Biochemist: A tyrosine on one of the target's helices sits among the binder's hydrophobic side chains in the starting model. The target is a YCII-related domain-containing protein from Microbacteriaceae, possibly just one domain of it, and the design is an 83-residue minibinder.

Target: MKVMLMMWSDGSYAGGGSAEDYAAWADYGASLRDDGIFVASGQFAEAGGGVSITTDPSTPDGPAGTTPARAGLVGYYLLDCSSHDEAVRAARRAPLYGSVEVRELAKY

Starting binder: GKFFFMPNDDNLEEFLKNLLKATRKLLERVKKNPNAKDKALRLIKIIIKYLKREIKYADEASAKEIKKALKEIEKIKKEVEAQ

Folding the sequences together gives this model.
Amino acid sequence: MKVMLMMWSDGSYAGGGSAEDYAAWADYGASLRDDGIFVASGQFAEAGGGVSITTDPSTPDGPAGTTPARAGLVGYYLLDCSSHDEAVRAARRAPLYGSVEVRELAKY
Amino acid sequence: GKFFFMPNDDNLEEFLKNLLKATRKLLERVKKNPNAKDKALRLIKIIIKYLKREIKYADEASAKEIKKALKEIEKIKKEVEAQ
Repeated sequence: MKVMLMMWSDGSYAGGGSAEDYAAWADYGASLRDDGIFVASGQFAEAGGGVSITTDPSTPDGPAGTTPARAGLVGYYLLDCSSHDEAVRAARRAPLYGSVEVRELAKY
Repeated sequence: GKFFFMPNDDNLEEFLKNLLKATRKLLERVKKNPNAKDKALRLIKIIIKYLKREIKYADEASAKEIKKALKEIEKIKKEVEAQ
């Protein structure tokens, strides 16, 4: 099953990461690869954050509801797990100061 | 500076600069407290293993930058070992 981990930081890294922080995240990435569940990952750009666009197909020319995206989403992991429990365990061991949102991708 | 848990091509130079800065701070901690030596070596070994793995997946330009950082971190590791 494919699972998206969305990494929501609480902002604790604003002062920069320590050697402990870099090592913890290096170990985390290695553990996902060693378990054979790692598919992809990425970081979102920090400049300007993100945007949230409210869409309405019935009024496409209306004023776009453009707001800043919800703050704190710093990156993602895409995993291929054998079960929901494996995905939750992978999320729980992330060394993130914040929270990890776990979403299963639909199969088609 | 901000901390990124997974560097990409757009932030690689800043990531490596900050990683080197953090590793140099770790050396200064060991100079002040030699009892921190074994823990510092474990952390540096984890970082070295990570960078060696990233070289395998990087394009040629990125791998060159990572190799430069790796050489500096190996030098810091030797300085920690000498403490």

Structural biologist: That tyrosine is target Y22. The binder's first two helices lie against the helix carrying it, while the binder's N-terminal loop reaches target W25 and the neighbouring strands. Every structure and binding effect here is computed by a prediction model, not measured.

Biochemist: Each round alters the parent, the best binder so far. First is F15->M/L43->F/R53->D. F15 touches target Y22, L43 touches E20 and A23, and R53 pairs with D34. Gain, loss or neutral?

Structural biologist: A large predicted loss. The pose shifts, M15 only grazes Y22, and F43 keeps the same partners. D53 loses the salt bridge and may repel target D34, though the substitutions cannot be judged separately.

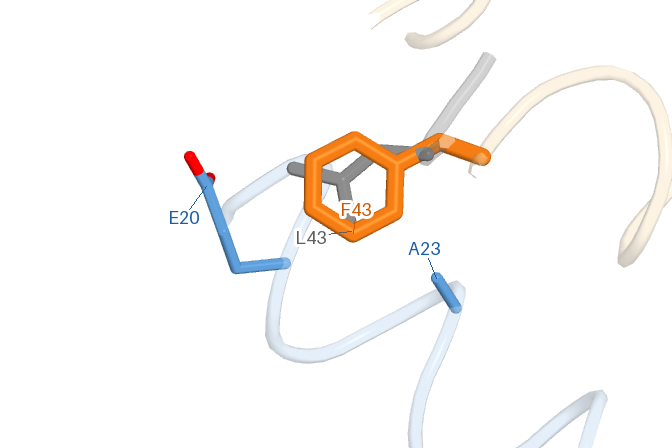
L43->F beside target E20 and A23, with the old side chain gray, the new one orange and target residues blue. Only one of the repeated predictions is pictured each time, with dashes for its possible hydrogen bonds; some don't hold up in repeat predictions, and the text doesn't count them.

Biochemist: Quick check on F15->M/I47->T, where F15 meets target Y22 and I47 meets A23: gain, loss or wash?

Structural biologist: A predicted loss. Neither replacement holds a steady contact. A flexible methionine and a small polar threonine probably cover this surface less well.

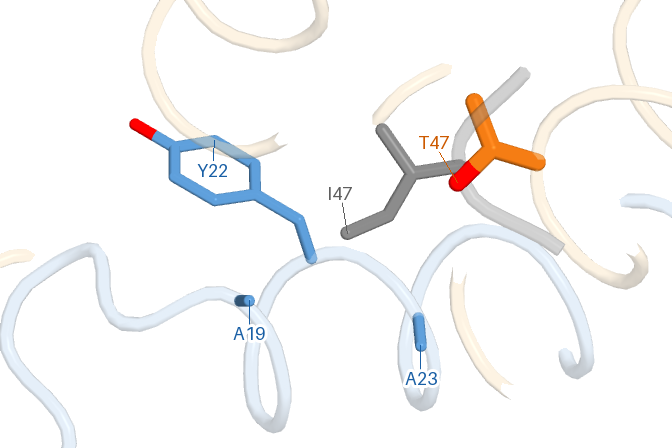
I47->T with target A19, Y22 and A23.

Biochemist: In the loop, F4 touches target Q43, and F5 lies against M7, W25, V74, G75 and Y77. On helix 1, R29 pairs with target E20. What does F4->L/F5->Y/R29->H do to the complex?

Structural biologist: Nothing notable in the prediction, so the parent stays. L4 still touches Q43, and Y5 settles against Y13, W25, Q43 and V74. H29 loses the salt bridge, which suggests that pairing is dispensable.

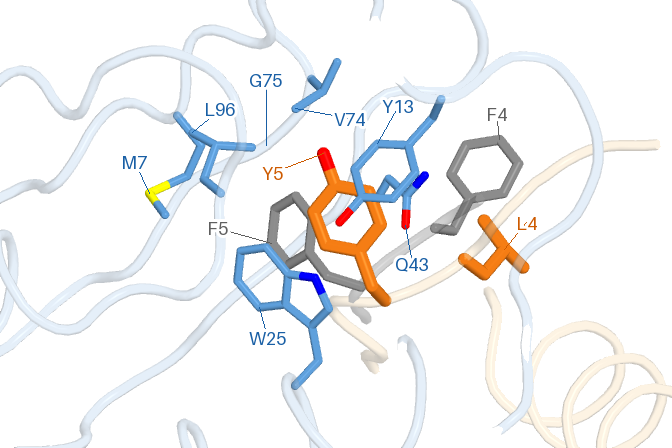
F5->Y and F4->L near target Y13, W25, Q43 and V74.

Biochemist: Does M6->P/K39->E/R53->L strengthen binding? M6 touches target S41 and Q43. On helix 2, K39 brushes E20, and R53 lies on A30, between R33 and D34.

Structural biologist: Yes, in the prediction, and this becomes the parent. P6 meets target Y77, E39 has no steady partner, and L53 rests on A30 and R33. Proline may stiffen the loop, and leucine removes a positive charge beside R33, but neither is tested alone.

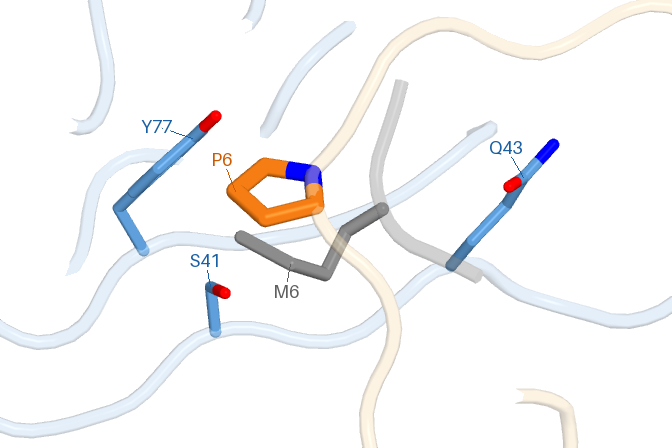
M6->P with target S41, Q43 and Y77.

Biochemist: Now F4 touches target W25 and V74, and F5 touches W25. Is F4->I/F5->A likely to gain or lose affinity?

Structural biologist: It is predicted to gain, and we carry it forward. The pose shifts: I4 meets target D21, Y22 and W25, while A5 lies on G42 and Q43, with a backbone hydrogen bond to Q43. Binder K2 adds backbone hydrogen bonds to D21 and W25, and F3 fills the pocket F5 originally occupied. Removing competing rings probably lets the loop find a better register.

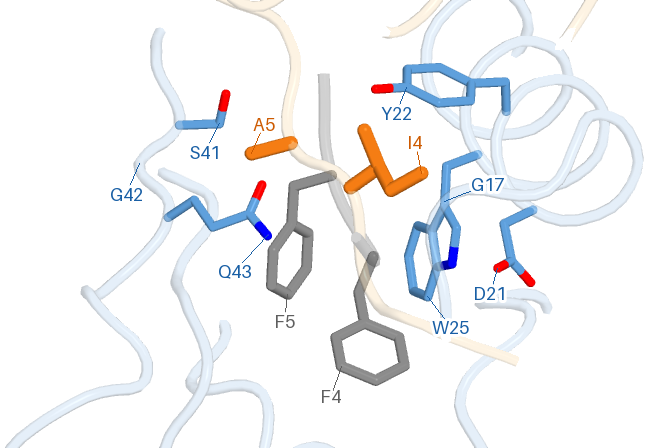
F4->I and F5->A near target D21, Y22, W25, G42 and Q43.

Biochemist: How would you label L19->K/R29->M/Y57->F? L19 touches target Y22, R29 pairs with E20, and Y57 rests on R33.

Structural biologist: A large predicted loss, with no reliable pose to inspect. I suspect K19, which puts a charge into the hydrophobic cluster around Y22. The other changes look milder.

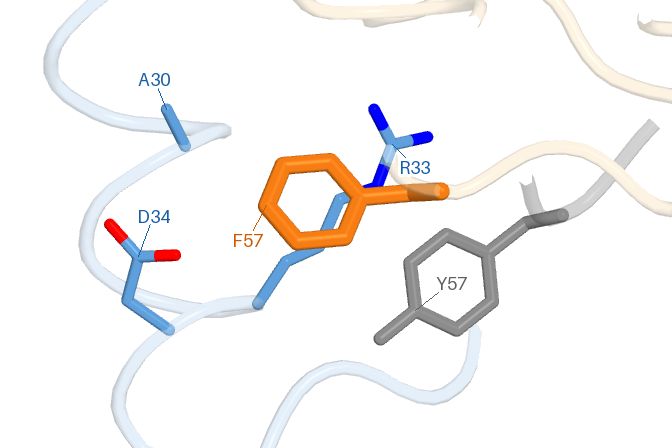
Y57->F with target A30, R33 and D34.

Biochemist: Binder F15 and A22 both touch target Y22. Is F15->L/A22->E a gain, a loss or a wash?

Structural biologist: A large loss in the model. L15 still touches Y22, and E22 reaches S18, A19 and Y22, so missing contacts don't explain it. Glutamate may be too big and too costly to bury there, and leucine lacks the aromatic ring.

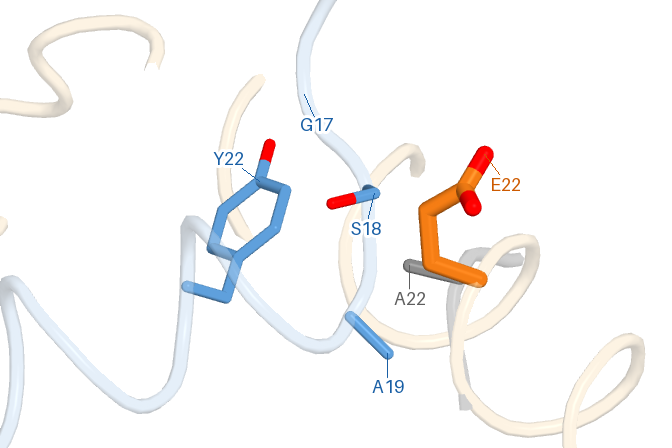
A22->E against target S18, A19 and Y22.

Biochemist: L26 touches target A19, and E54 forms a salt bridge with target R33. What does L26->V/E54->Q do to the complex?

Structural biologist: It is predicted to weaken it. V26 hardly reaches A19, Q54 loses R33, and binder L43 and I47 come off A23. The shorter side chain, the lost charge or both may loosen the helices' seating.

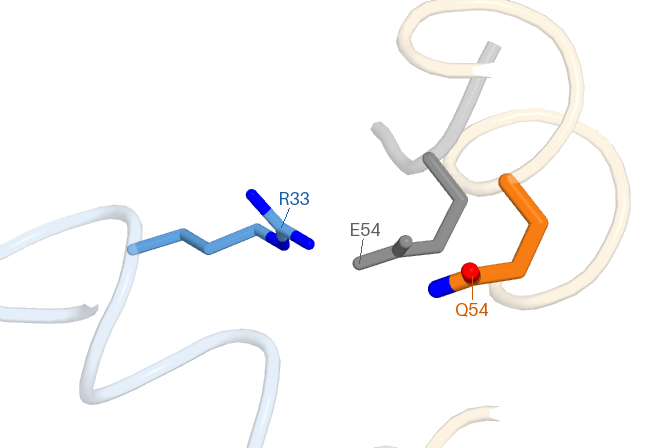
E54->Q beside target R33.

Biochemist: Does G1->M/A22->Y/L53->D strengthen binding? G1 skims target Y13, D21 and Y97, A22 touches Y22, and L53 rests on A30 and R33.

Structural biologist: No, predicted binding is far weaker, and no dependable pose emerges. A tyrosine probably cannot fit in alanine's space, and D53 again places an acid near target D34.

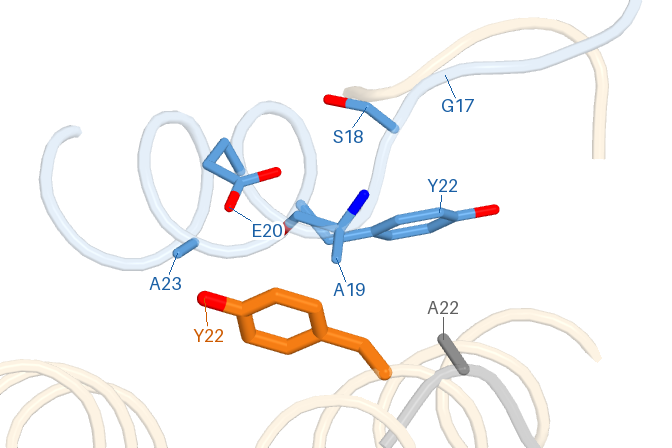
A22->Y with target S18, A19, Y22 and A23.

Biochemist: Assess L19->I/A22->M/Y50->L. L19 and A22 touch target Y22, and Y50 touches target A26.

Structural biologist: It is expected to lose a lot of affinity. I19 keeps Y22, M22 reaches S18, A19 and Y22, and L50 meets Y22 and A26. However, binder I47 loses A23 and E54 loses R33. Even an uncharged larger residue at 22 may wedge the helices away, though the other substitutions could contribute.

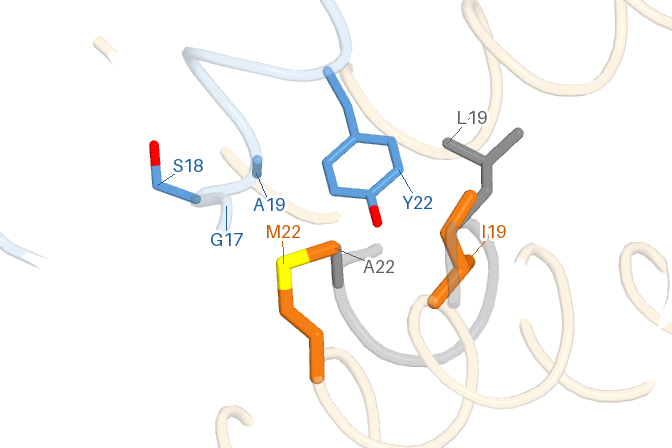
A22->M and L19->I near target S18, A19 and Y22.

Biochemist: Gain, loss or neutral for G1->H/F15->I/I46->F? G1 is at the edge of the site, F15 touches target Y22, and I46 touches A23 and D27.

Structural biologist: A large computed loss. H1 hydrogen-bonds to target D21 and P95, and F46 meets A19, E20 and A23. But I15 nearly leaves Y22, and binder A22 and L26 lose their partners. New salt bridges to target E20 and D27 apparently cannot replace that packing.

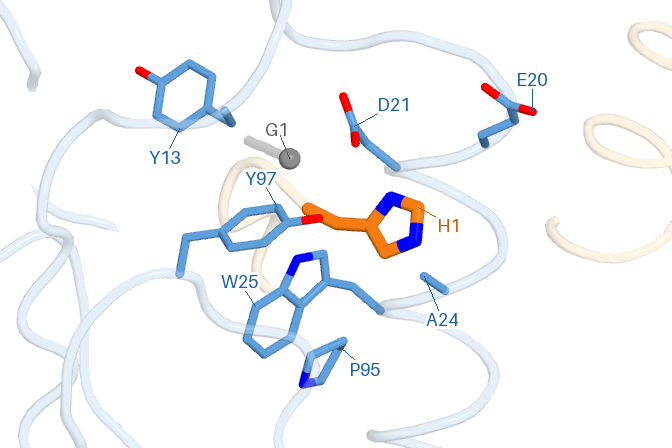
G1->H near target E20, D21, A24 and P95.

Biochemist: Quick check on N18->H/R29->E/L43->F. N18 brushes target Y22, R29 pairs with E20, and L43 touches E20 and A23.

Structural biologist: A predicted wash, so the parent stays. H18 remains marginal, F43 keeps the same partners, and E29 has none. The E20 salt bridge again looks optional, and F43 seems an unlikely culprit for the first round.

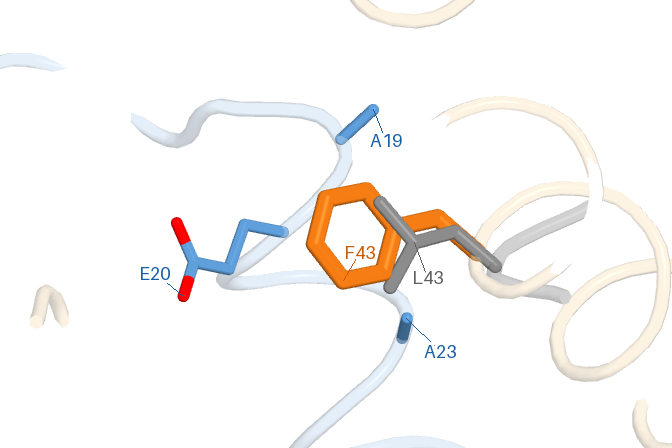
L43->F with target A19, E20 and A23.

Biochemist: What does I4->K/F15->Y/Y57->R do? I4 touches target D21, Y22 and W25, F15 touches Y22, and Y57 touches R33.

Structural biologist: Nothing notable to predicted binding, and it isn't kept. The pose shifts, K4 only skims W25 and Q43, and R57 meets F38 near the like-charged R33. Added helix 2 contacts may offset the looser loop. Y15 stays on Y22, suggesting that an aromatic ring is what suits position 15.

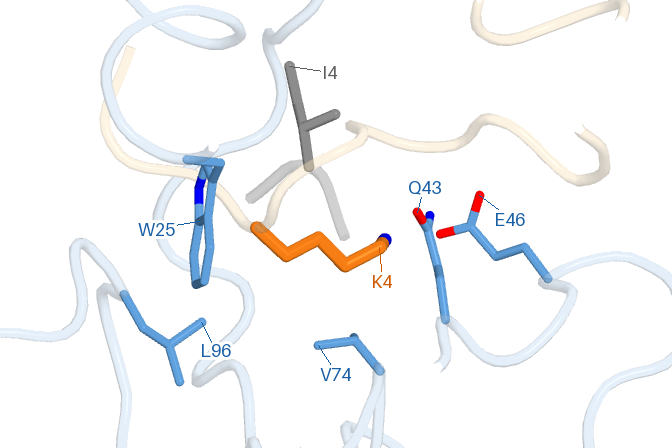
I4->K near target W25 and Q43, with the old binder laid onto the new pose.

Biochemist: Does F3->I/I4->M/L53->E strengthen binding? F3 fills the pocket of target M7, W25, Q43, V74, G75 and Y77. I4 touches D21, Y22 and W25, and L53 touches A30 and R33.

Structural biologist: No, the model has it weaker. I3 moves to I4's old partners, M4 takes only part of the pocket, and binder K2 loses its hydrogen bonds to D21 and W25. The loop seems to slip without its aromatic anchor. E53 scarcely touches R33 and may also be repelled by D34.

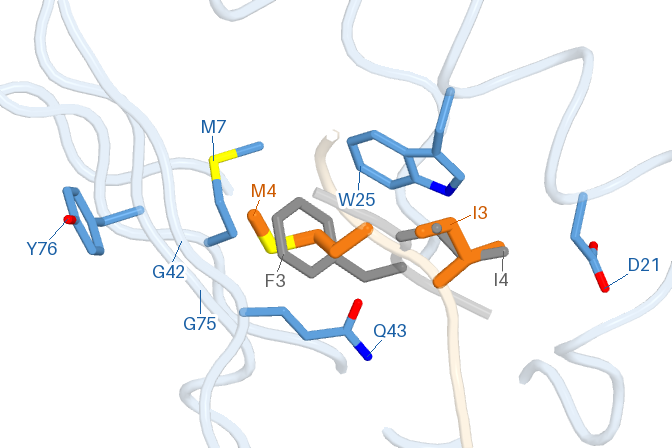
F3->I and I4->M near target M7, D21, W25 and Q43.

Biochemist: Assess L43->T/L53->R/Y57->R, all on helix 2. L43 touches target E20 and A23, L53 touches A30 and R33, and Y57 touches R33.

Structural biologist: Likely to gain affinity, by the prediction, and it becomes the parent. T43 meets A19 and E20, R53 restores the D34 salt bridge, and R57 lies against R33 despite their like charges. Binder E54 loses R33, while G1 gains a backbone hydrogen bond to target S12. The binder may be seated better overall, but no single substitution can take the credit.

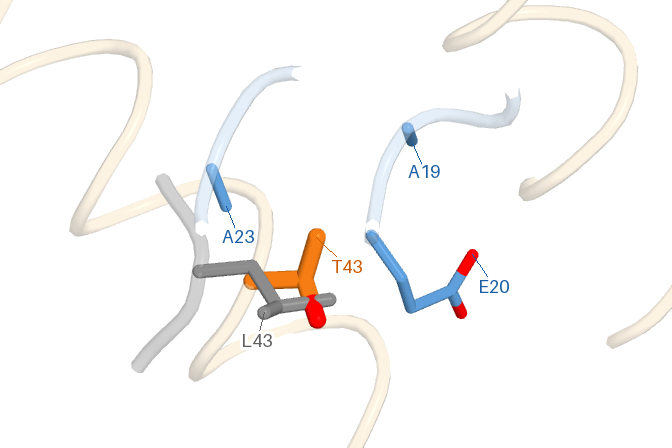
L43->T with target A19, E20 and A23.

Biochemist: F15 and L19 both lie against target Y22. How do you label F15->K/L19->K?

Structural biologist: A large predicted loss, without a trustworthy pose. Both changes fall on the same patch, so this is the clearest sign that Y22 needs hydrophobic neighbours rather than charged ones.

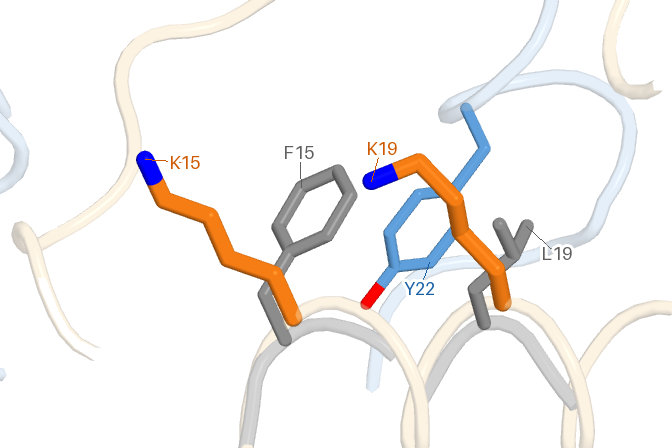
L19->K and F15->K beside target Y22, with the variant laid onto the parent's pose.

Biochemist: Gain, loss or wash for F3->A/F15->A/R29->E? F3 occupies the pocket beside target W25, F15 touches Y22, and R29 pairs with E20.

Structural biologist: A large loss as modelled. The pose shifts, A3 only brushes target S9, Y13 and Y97, and A15 holds no contact. E29 sits near the like-charged E20, but it was tolerated earlier, so the missing rings are the likelier cause.

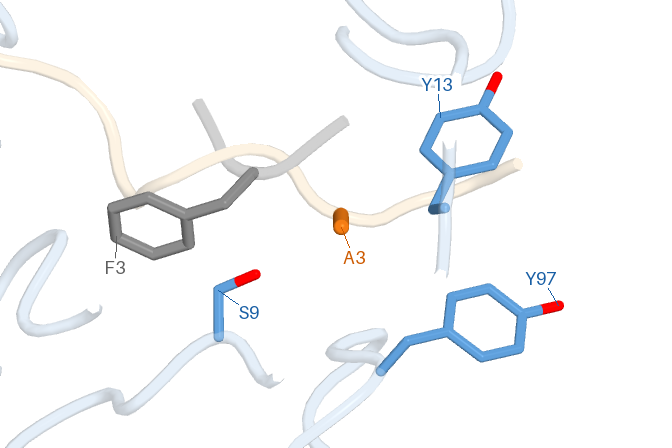
F3->A near target S9, Y13 and Y97, with the old binder laid onto the new pose.

Biochemist: G1 makes a backbone hydrogen bond with target S12, A5 lies on G42 and Q43, and R57 rests on R33. What does G1->W/A5->T/R57->Q do to the complex?

Structural biologist: It weakens it in the prediction. W1 spreads over E20, D21, A24 and P95, T5 adds S41 and Y77, and Q57 hydrogen-bonds to R33. Those contacts don't explain the drop, though losing the S12 bond and binder K2's contact with G17 may matter.

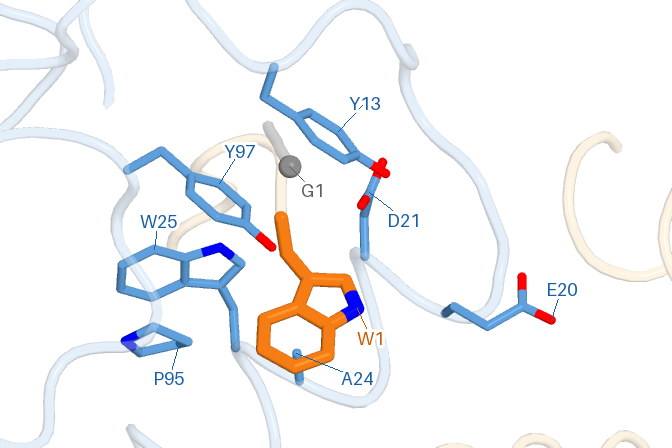
G1->W near target E20, D21, A24 and P95.

Biochemist: Which design comes out best?

Structural biologist: The one combining F4->I/F5->A/M6->P/K39->E/L43->T/Y57->R, with position 53 back to arginine. It is predicted to bind far better than the start, with a confidently modelled interface.

Final binder: GKFIAPPNDDNLEEFLKNLLKATRKLLERVKKNPNAKDEALRTIKIIIKYLKREIKRADEASAKEIKKALKEIEKIKKEVEAQ

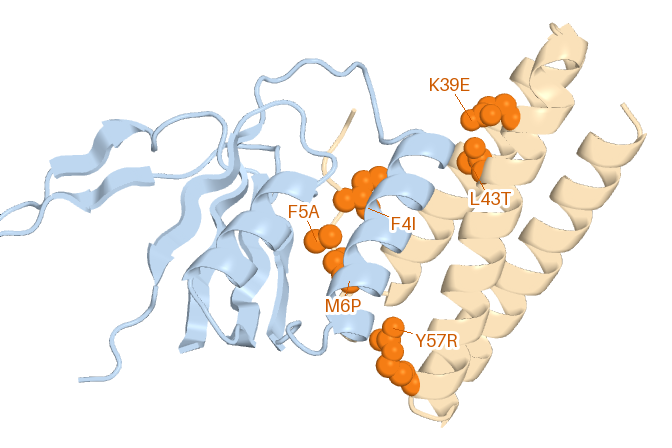
The whole final complex, with the target pale blue, the binder pale orange and side chains that differ from the start as orange spheres.

Biochemist: So what does this target want from a binder?

Structural biologist: The predictions favor a loop with one aromatic anchor, F3, in the pocket formed by target M7, W25, V74, G75 and Y77. Around it, small G1 and A5, along with K2 and I4, let the backbone hydrogen-bond to target S12, D21, W25 and Q43.

On helix 1, they favor enclosing target Y22 with an aromatic at binder position 15, leucine at 19 and alanine at 22. Binder L26, I46, I47 and Y50 cover the target's alanines with hydrophobic surface. Arginine at 53 suits target D34, although leucine also serves, and positions 29, 43 and 57 look more forgiving.

Avoid charges beside target Y22, larger residues at binder position 22, acids at 53, and removing the rings at 3 or 15. Most of these lessons come from combined substitutions, so they remain inferences, and added contacts alone do not promise stronger predicted binding.